Designing a minibinder against a FlgN family protein

The target is a FlgN family protein from Thermotogales, possibly a single domain of it. Its binding site is mostly helical, with hydrophobic side chains lying among polar and charged ones.

Target sequence: MLKENLKKQITVLDEMIQAFKGLEGSVVSKNLEQISQYAVTIEEKSLELLKIEEEREKILNEYKVKTVREYLEKDDTPEKPEIAFLSAEIVEKLNELTIVMDGIRQIIEFENQYAGLLNNLIKGVQAPTYNFSKNSQSSQEKNYAKNYTQMESQSRYDKLK

Starting 63-residue binder: MLKRKLLALKLQLFQVKVKIKAVKIIISITGDPNYKEKLKALKKEEKRLEKEIKKAEKEIEKE

Predicted structure:
Amino acid sequence: MLKENLKKQITVLDEMIQAFKGLEGSVVSKNLEQISQYAVTIEEKSLELLKIEEEREKILNEYKVKTVREYLEKDDTPEKPEIAFLSAEIVEKLNELTIVMDGIRQIIEFENQYAGLLNNLIKGVQAPTYNFSKNSQSSQEKNYAKNYTQMESQSRYDKLK
Amino acid sequence: MLKRKLLALKLQLFQVKVKIKAVKIIISITGDPNYKEKLKALKKEEKRLEKEIKKAEKEIEKE
Repeated sequence: MLKENLKKQITVLDEMIQAFKGLEGSVVSKNLEQISQYAVTIEEKSLELLKIEEEREKILNEYKVKTVREYLEKDDTPEKPEIAFLSAEIVEKLNELTIVMDGIRQIIEFENQYAGLLNNLIKGVQAPTYNFSKNSQSSQEKNYAKNYTQMESQSRYDKLK
Repeated sequence: MLKRKLLALKLQLFQVKVKIKAVKIIISITGDPNYKEKLKALKKEEKRLEKEIKKAEKEIEKE
């Protein structure tokens, strides 16, 4: 029961990591539809994680413990080495998930900073001595702004929250 | 510029909610009190982001 619960957790975490990697790729490519699709997948996997956690709480309550660590300390069963291994694997996958999420956050923060730098450069070029073609640089800024505006106006993004 | 800030905030809130679930799983496995403190910090960050999102939404409505 506990071993099978931990194996299910690993499977869902692997799926969630892959969905976040897909989300990362969608953010890089600025594909708003794929961003929404991966966000929906991640929410579905989050609901699966909640069910697995609720099941684990019931299993641990039957053993009169609160955590897997307490289970491993209380009983000396043949399954103990595998349960300890699965527990360590889950923690490692949760750390991997955090790394992927931090990567996505850094990409979005870079794009926000880059857009700000371009805007300041455009204002400086409009100062007295030079008149660069505003359309080529403004077109890049407009494309970024249009993509974000399109995401915000689509009700699908609000649905994901 | 304000609309991109709102999108970034919403994505950050989405990720914080996933991190909260992840930390709860780690606590259920390890019982480590350091993760209980991390959970409190994440819940505080969740509330901060919710407030910033509401503020940004009001600013967009004025524009």

All structures and binding effects here come from computation, and none has been measured. Each trial alters the running best, initially the starting design. Replaced residues belong to the binder, and the residues they contact belong to the target.

Trial 1. Leu7Phe alters a first-helix residue resting on target Tyr148, while Thr30Ile and Gly31Glu alter loop residues grazing Arg69, Val91 and Thr67. Computed binding goes down sharply. The binder shifts, Phe7 meets Leu118 and Ile122, and Ile30 meets Arg69. Glu31 lies near target Glu70, so repulsion may contribute.

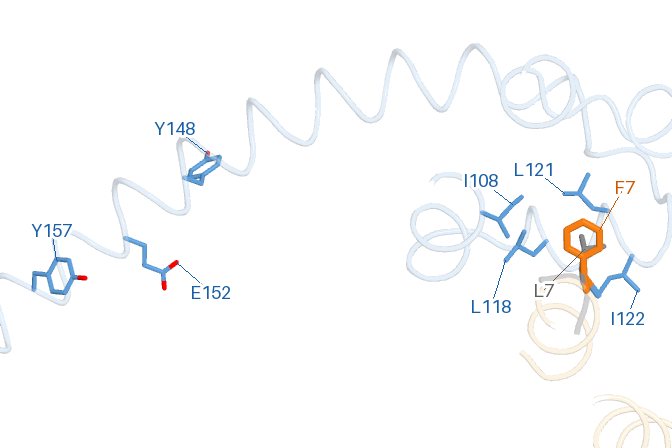
Leu7Phe with target Leu118, Ile122 and Tyr148; the old side chain is gray, the new one orange and the target's residues blue. Dashes in these pictures mark polar contacts in a single prediction; some don't hold up in repeat predictions, and the text doesn't count them.

Trial 2. Lys10Arg changes a residue with no stable partner, and Ile29Phe one nestled against target Val68, Ser87 and Ile90. The pair sends computed binding far down. No reliable binding geometry emerges, possibly because the ring is too bulky for the space isoleucine fills.

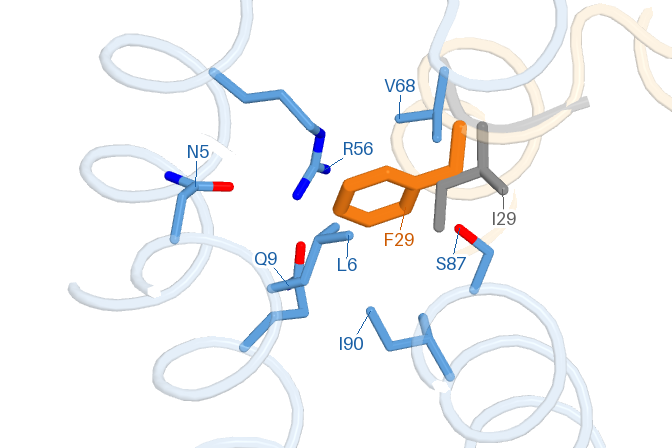
Ile29Phe, overlaid on the earlier pose, with target Val68, Ser87 and Ile90.

Trial 3. Arg4Lys, Leu7Met and Gln15Ala come together. Arg4 only brushes the target, Leu7 contacts Tyr148, and Gln15 lies against Met101, hydrogen-bonding to its backbone. Computed binding goes down. In the shifted pose, Ala15 keeps the Met101 contact without the bond, and Lys4 and Met7 lack stable partners. Any of these losses could matter.

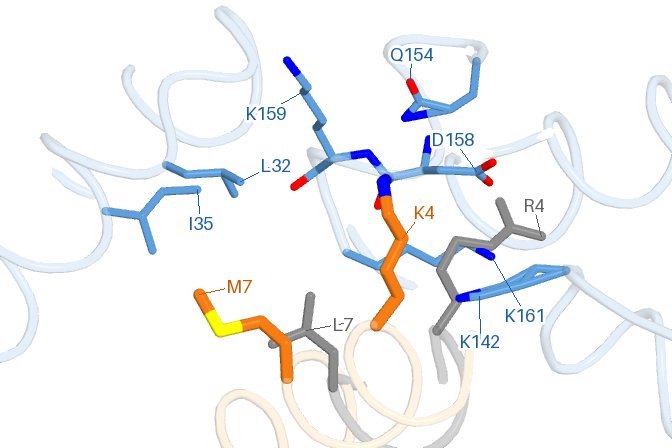
Arg4Lys and Leu7Met with target Leu32, Ile35 and Gln154.

Trial 4. Ile25Arg replaces a side chain seated among target Gln9, Leu49 and Leu94, and Thr30Asn one skimming Arg69 and Val91. The result is a fall in computed binding. Arg25 forms a salt bridge with Glu53, but the binder moves and its Val18 loses Met16 and Met101. The charge pair apparently cannot repay the lost packing.

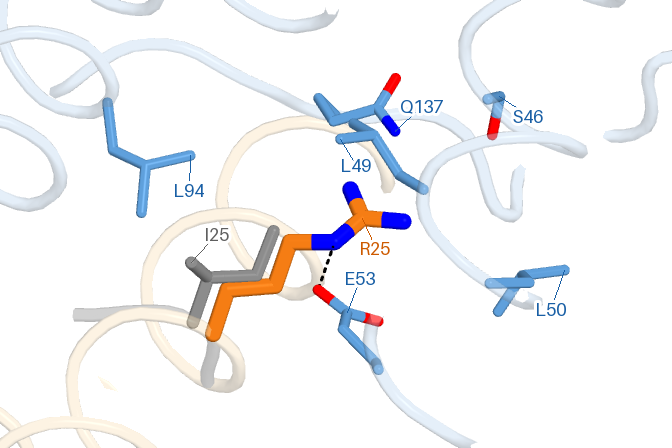
Ile25Arg with target Leu49, Glu53 and Leu94, the old binder overlaid on the new pose.

Trial 5. Leu7Lys changes the neighbor of target Tyr148, and Ser28Tyr a serine that hydrogen-bonds to Arg56 and, backbone to backbone, Val68. Computed binding drops steeply, leaving no dependable pose. Tyrosine may crowd this close approach, or lysine may suit its surroundings poorly.

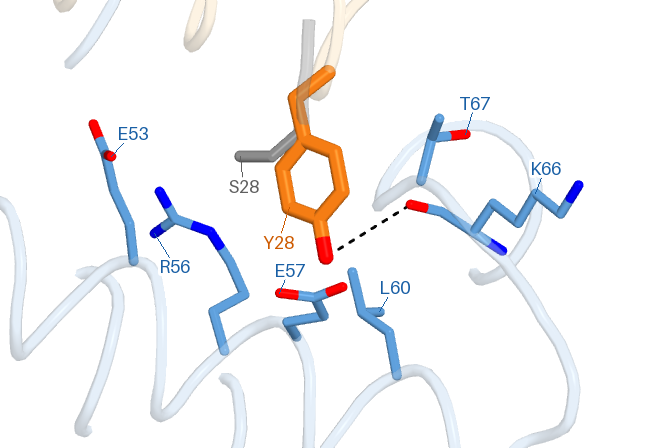
Ser28Tyr with target Glu53, Arg56 and Leu60.

Trial 6. The replacements are Phe14Leu, Ala22Arg and Gly31Leu. Phe14 presses against target Phe20, Ala39 and Ile42, while Ala22 and Gly31 scarcely reach Leu94 and Thr67, respectively. Computed binding goes up, and all three join the running best. Leu14 retains Ala39 and Ile42, and Leu31 rests on Thr67. Arg22 lies along Leu94 and hydrogen-bonds to its backbone, Asn95 and Thr98. The binder resettles, bringing its Leu7, Leu11 and Val18 against target Ile35, Leu23 and Leu97, although its Lys19 loses a salt bridge to Asp102. Both the new bonds and the new hydrophobic packing plausibly help, but no replacement is tested alone.

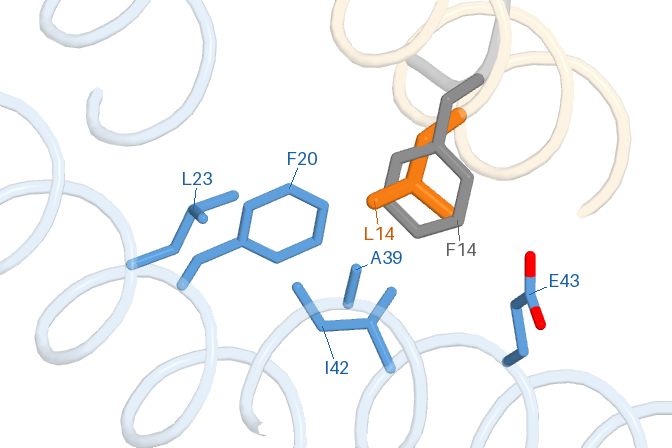
Phe14Leu with target Phe20, Ala39 and Ile42.

Trial 7. Lys19Met, Lys21Ala and Lys38Tyr remove three lysines. The first contacts target Met101 and Tyr157, the next Ser46, and the last, on the second helix, Leu160 and Lys161. Together they bring computed binding down. The pose changes, Met19 and Tyr38 meet Tyr144, and Ala21 hardly reaches Ser46. Lost packing at Ser46 and Leu160 may be responsible.

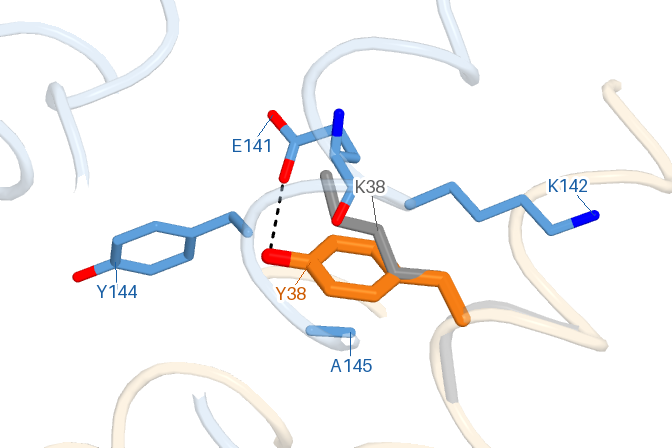
Lys38Tyr with target Lys142 and Tyr144, the old binder overlaid on the new pose.

Trial 8. Val18Tyr alters a residue surrounded by target Met16, Phe20, Leu97 and Met101, and Thr30Tyr one grazing Thr67 and Arg69. Computed binding declines. Tyr30 gains packing against Arg69, but Tyr18 loses Met16 and Phe20, suggesting that a large ring fits this hydrophobic patch poorly.

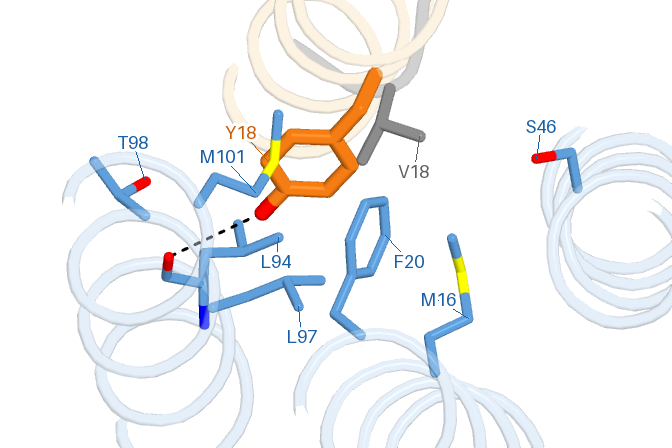
Val18Tyr with target Met16, Phe20, Leu97 and Met101.

Trial 9. Val18Ala shortens the side chain in that same patch, while Lys38Val replaces the partner of target Leu160 and Lys161. Here computed binding goes far down. The binder shifts, Ala18 keeps only Phe20 and Met101, and Val38 has no lasting contact. An underfilled patch and lost second-helix contacts are both possible causes.

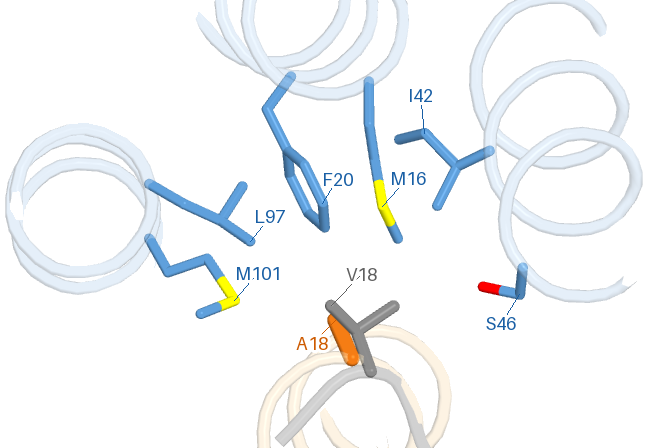
Val18Ala with target Met16, Phe20, Leu97 and Met101.

Trial 10. Arg22His replaces the residue bonded to target Leu94, Asn95 and Thr98, and Ile25Val trims the one against Gln9, Leu49 and Leu94. A large drop in computed binding follows. In the altered pose, His22 touches Leu94 and Leu97 without hydrogen bonds, and Val25 trades Leu49 for Glu53. Both may be too short to keep the earlier interactions.

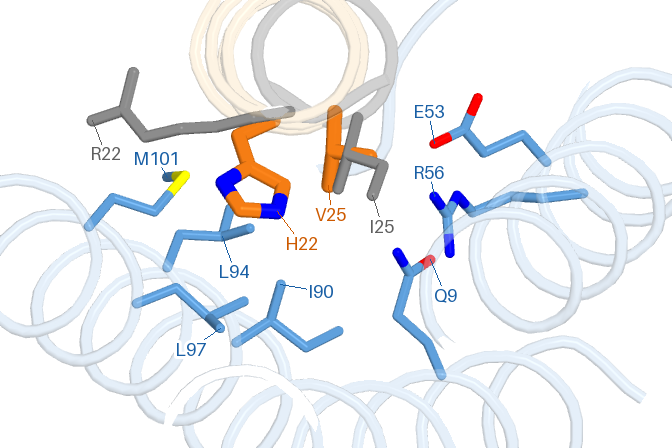
Ile25Val and Arg22His with target Gln9, Glu53, Leu94 and Leu97.

Trial 11. Gln15Leu changes a neighbor of target Met101, and Ile25Lys the residue between Gln9, Leu49 and Leu94. Computed binding falls sharply, and the binder cannot be placed reliably. A charge beside two leucines is a plausible cause, consistent with Ile25Arg, though Leu15 may contribute.

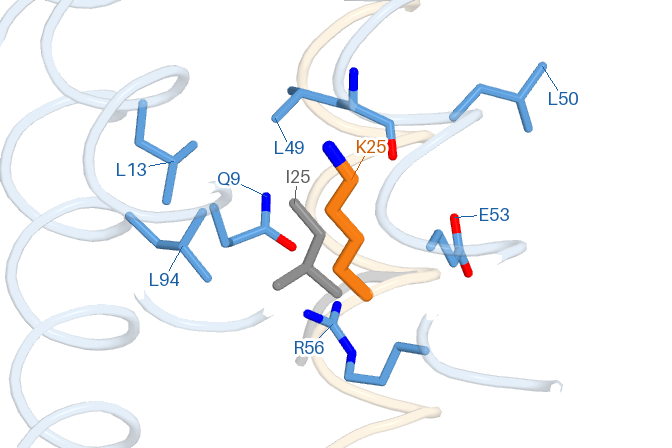
Ile25Lys, overlaid on the earlier pose, with target Gln9, Leu49 and Leu94.

Trial 12. Val18Thr puts a hydroxyl into the patch around target Met16 and Phe20, while Lys19Phe replaces a partner of Met101 and Tyr157. Computed binding stays about level, and neither is kept. Thr18 retains all of valine's partners except Met16, and Phe19 adds Thr98 and Lys161. Threonine's valine-like shape may explain the tolerance, or the added packing may offset a loss.

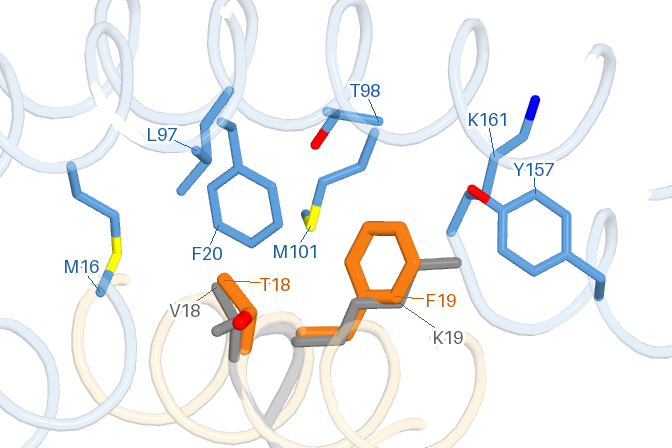
Val18Thr and Lys19Phe with target Phe20, Leu97, Met101 and Tyr157.

Trial 13. Gln15Ile replaces a side chain lying on target Met101, and Lys51Arg one with no stable partner. With these, computed binding goes up, and both enter the running best. Ile15 spans Met101, Ile104 and Arg105, and binder Lys19 regains its salt bridge to Asp102, though near the like-charged Arg105. Arg51 still has no partner, so broader packing at position 15 is the likelier, unproven explanation.

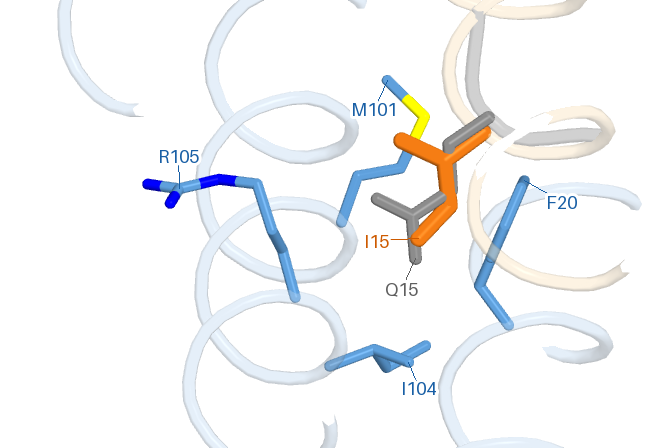
Gln15Ile with target Met101, Ile104 and Arg105.

Trial 14. Lys21Ile changes the residue against target Ser46, and Arg48Asp one without a lasting contact. Computed binding is essentially unchanged, so the running best stands. Ile21 adds Leu49 and Leu50, while Asp48 stays unengaged. The contacts do not explain why the extra packing brings no gain.

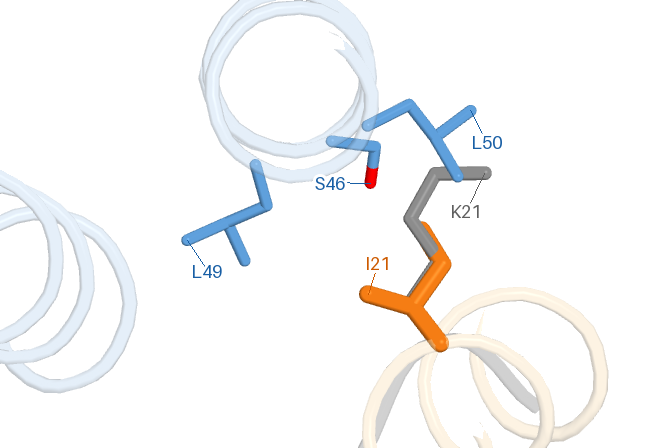
Lys21Ile with target Ser46, Leu49 and Leu50.

Trial 15. Arg4His replaces a residue that now has no stable partner, and Ile27Arg one that brushes target Thr67. Computed binding rises, and both are carried forward. His4 only grazes Glu111 and Asn112, and Arg27 Thr67. Elsewhere, binder Ser28 gains a hydrogen bond to Glu53, and Ile29 gains packing and a backbone bond with Val68, while Arg22 loses Asn95 and Leu31 loses Thr67. The benefit may therefore be indirect.

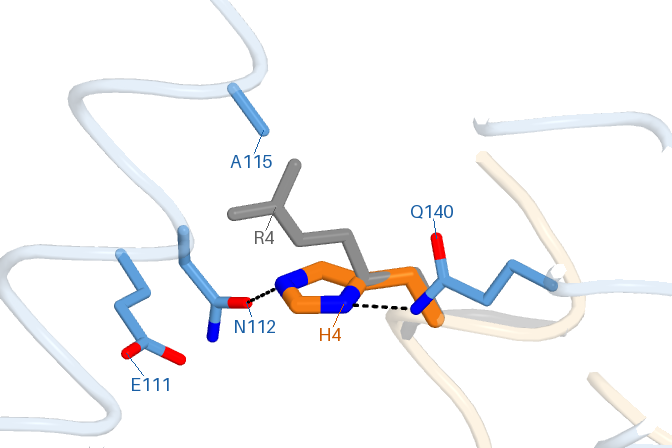
Arg4His with target Glu111 and Asn112, the old binder overlaid on the new pose.

Trial 16. Lys40Arg and Ala41Asp alter second-helix residues with no persistent target contact. Computed binding holds about steady, and neither is adopted. The new side chains also lack partners, which probably explains the result.

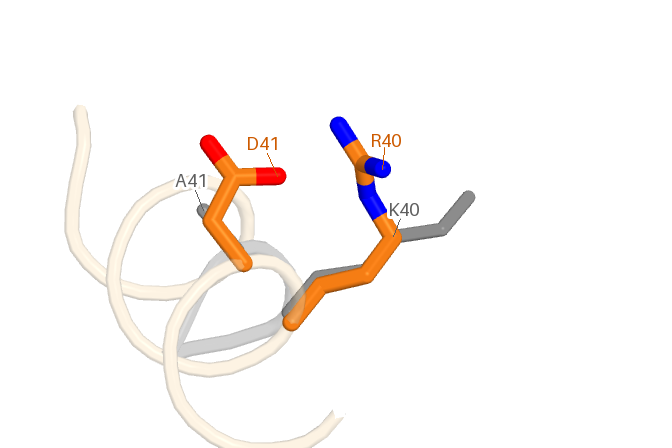
Ala41Asp and Lys40Arg, with no target residue near enough to draw.

The best design overall comes from trial 15, with computed binding far above the start and a confidently predicted interface. It carries Arg4His, Phe14Leu, Gln15Ile, Ala22Arg, Ile27Arg, Gly31Leu and Lys51Arg.

Final sequence: MLKHKLLALKLQLLIVKVKIKRVKIIRSITLDPNYKEKLKALKKEEKRLEREIKKAEKEIEKE

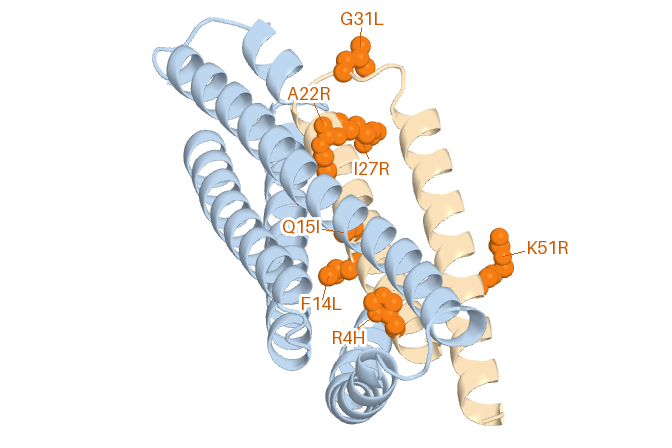
The final complex, with the target pale blue, the binder pale orange and side chains that differ from the start as orange spheres.

The predictions favor a binder whose first helix presents an aliphatic face. Binder Leu7, Leu11 and Leu14 together cover target Leu23, Ile35, Ala39, Ile42 and Ile108, and Ile15 covers Met101 and Ile104. A valine-sized side chain at position 18 suits target Met16, Phe20 and Met101, while isoleucine at 25 suits Leu49 and Leu94.

The favored polar contacts border this face: binder Arg22 reaches target Thr98, Lys19 pairs with Asp102, and the small Ser28 bonds to Glu53 and Arg56. Ser28 and Ile29 also pair their backbones with the target loop at Val68 and Arg69. Although every replacement is tested alongside others, the predictions argue against positive charge at 25, shorter side chains at 22 and 25, alanine at 18, and aromatic rings at 18, 28 or 29.